# Changes to a nanobody against a response regulator

The target is a response regulator, with this sequence: MAQEREGTILFVDDEREVADAYALRLRSRYGDVRTAYGGEEALVEMDDTVDVVLLDRRMPYSGDNVLRDLRDYGYDCRIIMVTAVDPGFGIVDMPFDDYLCKPIDKEDLFAAIDQQLEAASYDDPLTAFFSLTAKLAVLEAEHTAEQLAESTEYLRMQRRSEKLREELAVSEENFTEMRETFTAINRAG

The starting nanobody, numbered sequentially along its chain, is: QVQLQESGGGLEQAGDSLRLSCAASGLGISFKRSGWFRQAPGKEREFVAYIYKSSGKTYYTNSVKGRFTISRDNAKNTVYLQMNSLKPEDTAVYYCARALYNGDSTSESYFHYWGQGTQVTVSS

All structures and binding outcomes here are predictions, with no experimental measurements behind them.

## Y to K at position 52

Think of Y to K at binder position 52 as a large downgrade to predicted binding. Y52, in CDR2, rests against D48 in a target loop. Lysine might seem a natural partner for aspartate, but the mutant has no reliable docked position. The ring's broad surface probably supplies something that a flexible, charged chain cannot, so Y52 stays.

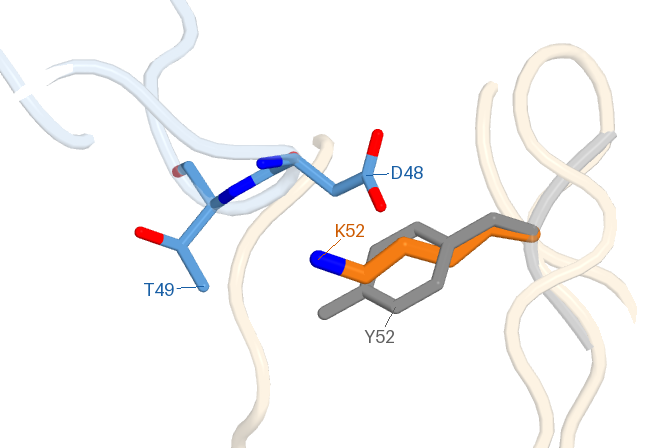
Y to K at position 52, overlaid on the earlier pose, with the old side chain gray, the new one orange and target D48 and T49 blue. Here and below, any dashes link polar atoms that lie close in one sampled model; the discussion ignores those that don't recur across predictions.

## K to Q at position 32

Predicted affinity following K to Q at position 32 turns out far lower. K32, in CDR1, forms a salt bridge with target D76 and lies against both D76 and A120. Glutamine is polar but uncharged, and the mutant cannot be placed with confidence. Losing the charge pair is the likely cause, and K32 is kept.

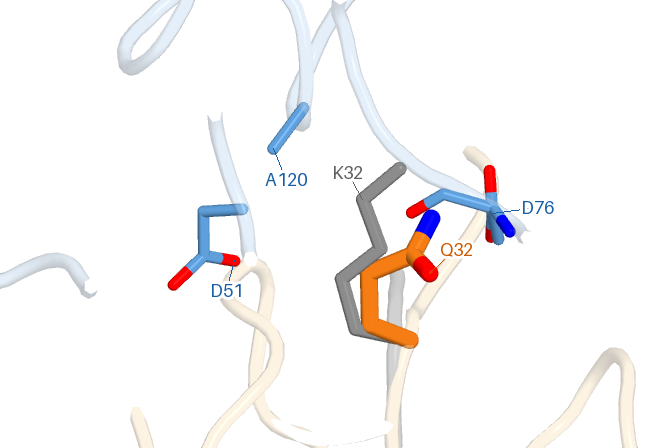
K to Q at position 32, overlaid on the earlier pose, with target D51, D76 and A120.

## Y to D at position 101 and N to V at position 102

As a result of Y to D at position 101 and N to V at position 102, computed affinity drops sharply. In the starting CDR3, Y101 lies against target E6 and L117, while N102 touches D48 and T49 and hydrogen bonds to the backbone of V50 and D76. No dependable pose remains. Aspartate could repel E6, and valine cannot make side-chain hydrogen bonds, so either may be responsible. Neither is kept.

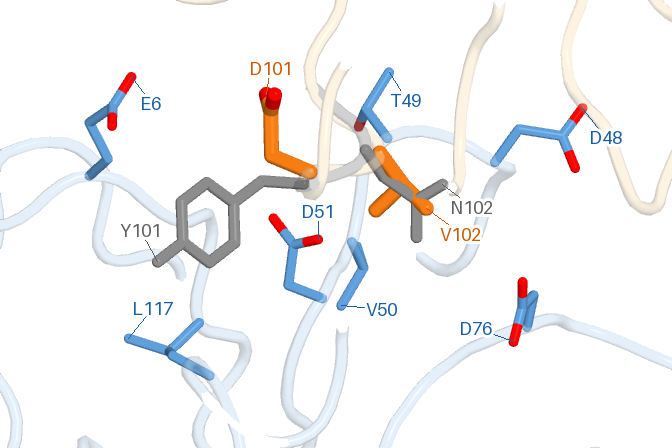
Y to D at position 101 and N to V at position 102, overlaid on the earlier pose, with target residues including E6, D48, D76 and L117.

## Y to N at position 101

As far as predicted binding goes, Y to N at position 101 is highly detrimental. Tyrosine reaches both E6 in a target loop and L117 in a target helix, whereas asparagine leaves the docking uncertain. A small polar side chain presumably cannot cover that leucine as a ring does. The starting sequence remains the best design so far.

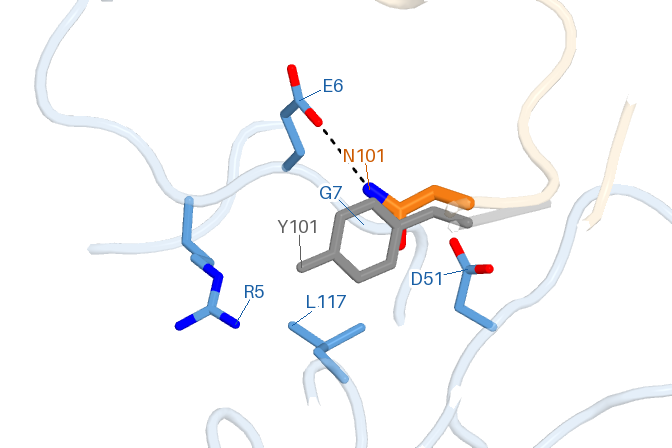
Y to N at position 101, with target R5, E6, G7, D51 and L117.

## Y to K at position 101 and G to L at position 103

The pairing of Y to K at position 101 with G to L at position 103 is worth a look, because it severely impairs modelled binding. Binder G103 normally makes a backbone hydrogen bond to the backbone of target T49, a close approach that leucine might obstruct. The Y101 ring is gone too, so the lack of a trustworthy pose cannot be pinned on leucine. Both changes are dropped.

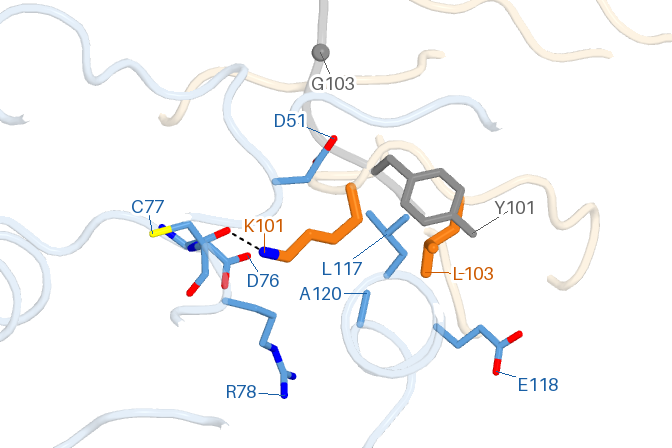
Y to K at position 101 and G to L at position 103, with target residues including D51, D76, R78 and L117.

## S to N at position 30

Think of S to N at position 30 as an upgrade to predicted binding. This CDR1 residue only grazes target A120, S121 and Y122, where a helix gives way to a loop, both before and after the change. The longer amide could suit exposed backbone there, but the contacts do not explain the gain. N30 joins the best design so far.

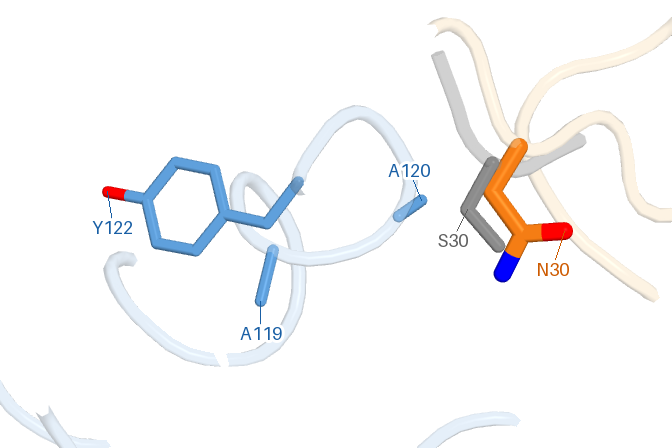
S to N at position 30, with target A119, A120 and Y122.

## D to N at position 104

Computed affinity following D to N at position 104 turns out essentially unchanged. Either side chain at this CDR3 position sits against target T49, which suggests that the contact does not need a negative charge. The best design so far keeps D104.

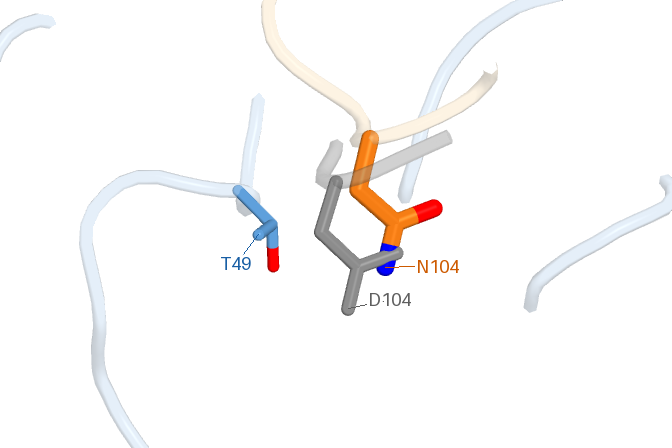
D to N at position 104, with target T49.

## Y to I at position 101

As a result of Y to I at position 101, predicted affinity decreases steeply. Isoleucine is a plausible partner for target L117, yet the mutant has no convincing binding mode. Hydrophobicity alone seems insufficient: tyrosine's reach, flat face and polar tip may be what let it meet both L117 and E6. Y101 stays.

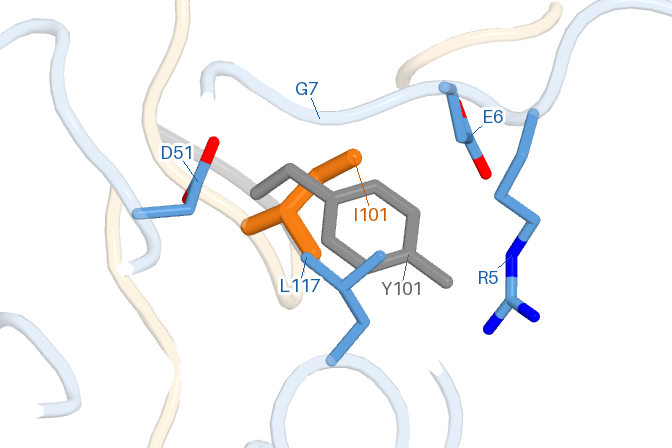
Y to I at position 101, with target R5, E6, G7, D51 and L117.

## N to I at position 30 and Y to M at position 101

For modelled binding, N to I at position 30 together with Y to M at position 101 is strongly detrimental. The binder loses a polar group near target A120 to Y122, and a flexible chain replaces the ring that met E6 and L117. Its placement becomes unreliable. This mutant cannot separate the two effects, and neither change goes forward.

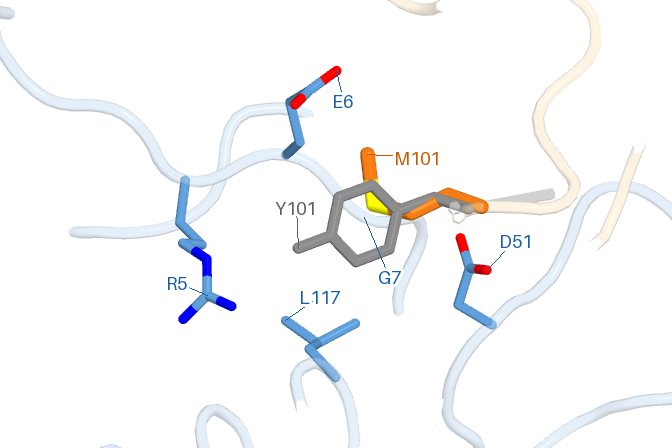
Y to M at position 101, overlaid on the earlier pose, with target R5, E6, G7, D51 and L117.

## F to Y at position 31 and S to R at position 55

Combining F to Y at position 31 with S to R at position 55 deserves a look, because it weakens predicted binding. F31, in CDR1, has no consistent target contact, and Y31 only brushes A120. In CDR2, R55 replaces serine's hydrogen bond to target D48 with a salt bridge and leans on G74 and Y75.

However, binder S54 loses its hydrogen bond to the G74 backbone. The bulky arginine may disturb its neighbour, though a cost from Y31 cannot be excluded. Both changes are discarded.

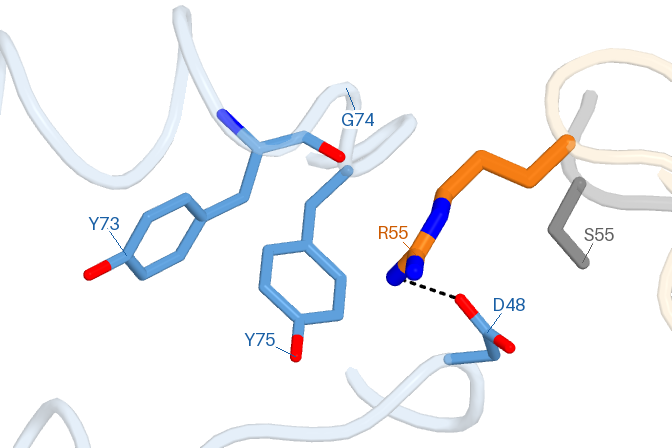
S to R at position 55, with target D48, Y73, G74 and Y75.

## N to I at position 30

Think of N to I at position 30, on its own, as a major downgrade to expected binding. N30 touches target A120, S121 and Y122 only lightly, yet isoleucine leaves no credible pose. Those light contacts do not account for so large a loss. Since serine also supports docking, the site may prefer a small polar residue to a branched, greasy one. N30 is retained.

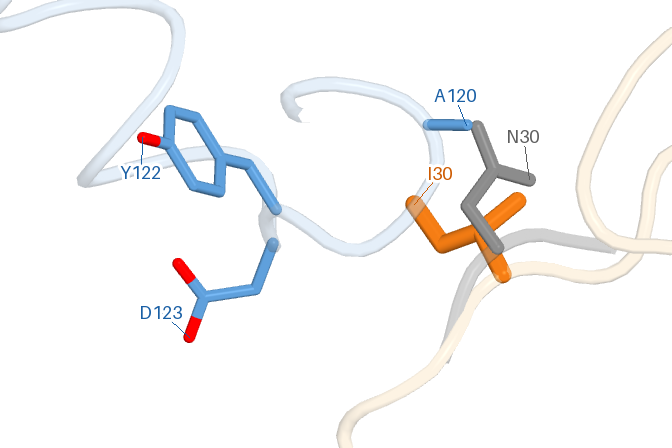
N to I at position 30, overlaid on the earlier pose, with target A120, Y122 and D123.

## G to F at position 28 and Y to R at position 110

Predicted affinity following G to F at position 28 and Y to R at position 110 turns out higher. In CDR1, G28 skims target S121 to D123, and F28 skims only D123. In CDR3, R110 keeps tyrosine's contact with target E6 and adds a salt bridge to it. Elsewhere, binder K32 gains a hydrogen bond to the A120 backbone, and binder Y101 gains contact with D51.

The new charge pair is a tempting explanation, but neither change is tested alone. Both enter the best design so far.

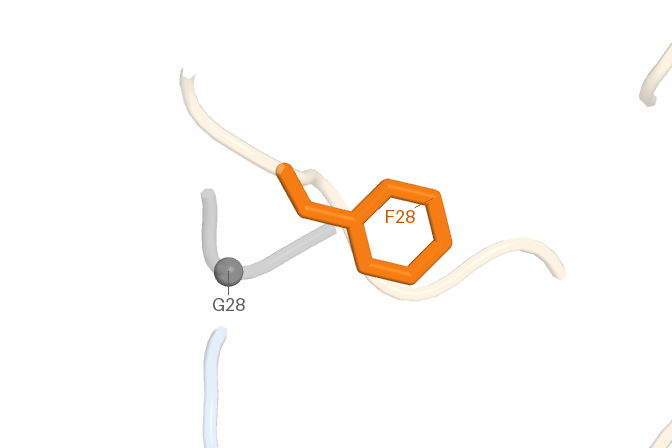
G to F at position 28, with no target residue close enough to be drawn.

## K to R at position 53

As a result of K to R at position 53, computed affinity increases. K53, in CDR2, makes no lasting target contact, whereas R53 forms a salt bridge with target D76. The charge is the same, so arginine's longer reach and broad guanidinium group probably make the difference. The gain comes even though binder N30 loses a hydrogen bond to the A120 backbone, along with its backbone bond and packing with S121. R53 is carried forward.

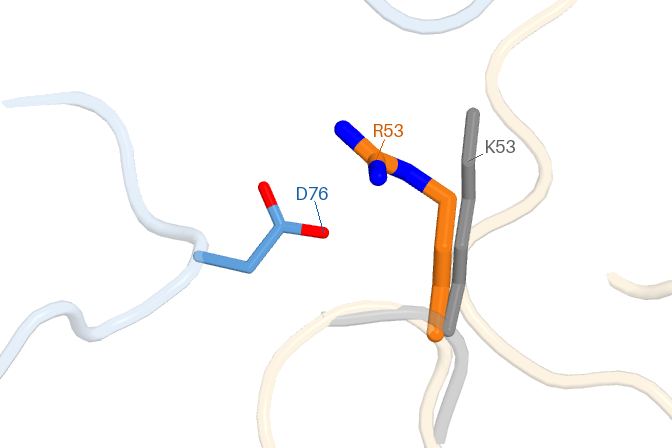
K to R at position 53, with target D76.

## S to H at position 54 and N to K at position 102

As far as predicted binding goes, S to H at position 54 with N to K at position 102 is very detrimental. H54 preserves serine's contacts with target G74 and D76. K102 gains a salt bridge with D76 but gives up asparagine's side-chain hydrogen bonds to D51 and the D76 backbone. Binder K32 also stops packing against D76.

With K32 and R53 already paired to that aspartate, another cation may crowd the site, although the larger histidine could also contribute. S54 and N102 stay.

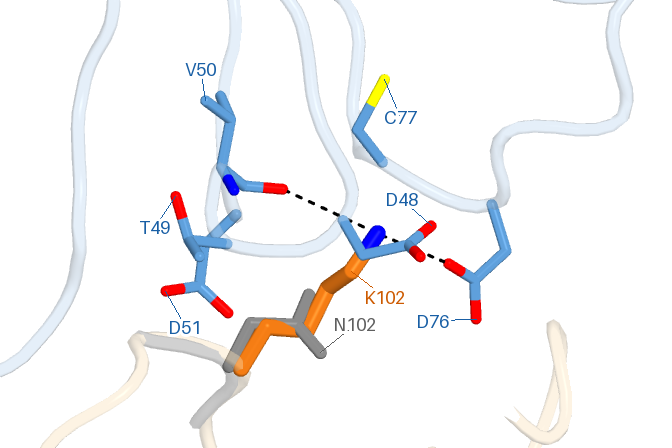
N to K at position 102, with target D48, T49, V50, D51, D76 and C77.

## I to L at position 29 and D to S at position 104

The mutant with I to L at position 29 and D to S at position 104 is worth examining, because it lowers modelled affinity. I29, in CDR1, nestles against A120 and S121 on the target helix, while L29 scarcely reaches S121. Neighbouring F28 loses its packing against target D123, and S104 has only a faint version of aspartate's contact with T49. Looser packing in either loop could explain the result, and the pair is set aside.

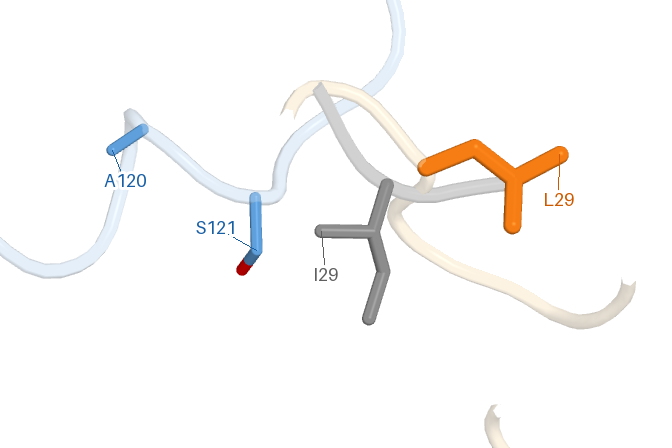
I to L at position 29, with target A120 and S121.

## D to S at position 104

Think of D to S at position 104 alone as a neutral change for predicted binding. Contact with target T49 fades again, at little apparent cost. That points to L29 as the likely problem in the previous mutant, perhaps because isoleucine's branching fits the helix better. The best design so far retains D104.

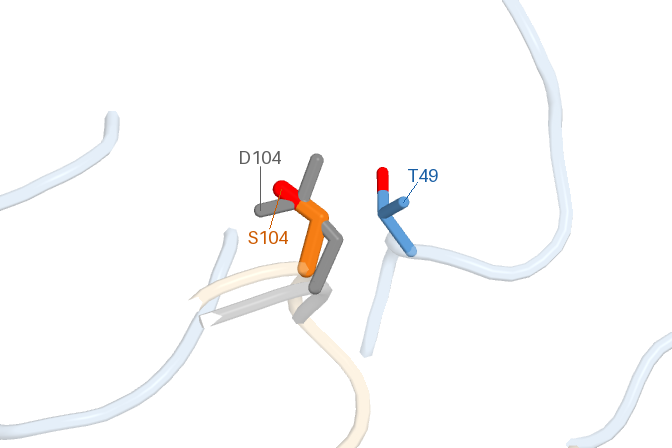
D to S at position 104, with target T49.

## N to W at position 30 and Y to F at position 101

Expected affinity following N to W at position 30 and Y to F at position 101 turns out much lower. In the best design so far, N30 makes a backbone hydrogen bond with target A120 and also bonds to the Y122 backbone, while Y101 lies against E6 and L117. The mutant has no well-defined pose. Tryptophan may be too bulky, or the tyrosine hydroxyl may matter, and this pair cannot tell us which. Neither change is adopted.

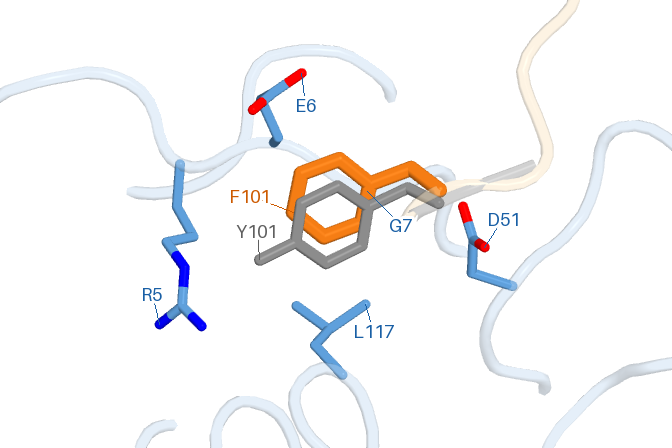
Y to F at position 101, overlaid on the earlier pose, with target R5, E6, G7, D51 and L117.

## The final design and what this target wants

The best design overall carries G to F at position 28, S to N at position 30, K to R at position 53 and Y to R at position 110. It is predicted to bind far better than the start, with a confidently modelled interface.

Its sequence is: QVQLQESGGGLEQAGDSLRLSCAASGLFINFKRSGWFRQAPGKEREFVAYIYRSSGKTYYTNSVKGRFTISRDNAKNTVYLQMNSLKPEDTAVYYCARALYNGDSTSESRFHYWGQGTQVTVSS

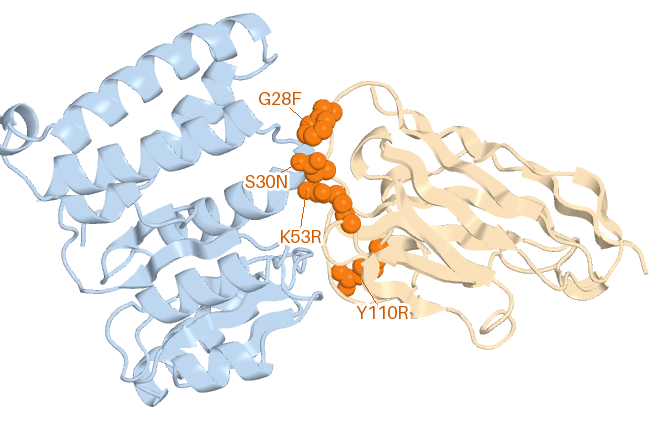
The whole final complex, with the target pale blue, the binder pale orange and side chains that differ from the start as orange spheres.

The predictions favor a binder that meets the target's acidic loops with well-placed positive charges: K32 and R53 against D76, and probably R110 against E6, which also hydrogen bonds to binder H112. They favor tyrosine at position 52 against target D48, and at position 101 against E6 and L117. Compact polar residues at binder positions 54, 55 and 102 supply hydrogen bonds to the loops around D48 and D76, with G103 bonding through its backbone.

Near the end of the target helix, the preferred binder residues are isoleucine at position 29 and asparagine at position 30. F28 ends up against target Y122 and D123, though its own contribution is untested. Position 104 is forgiving, accepting aspartate, asparagine or serine.

The predictions argue against replacing Y52 or Y101, neutralizing K32, or making position 30 hydrophobic. They also discourage adding positive charge simply because an acid is nearby: the mutants carrying R55 or K102 gain a salt bridge, lose hydrogen bonds and are predicted to bind more weakly.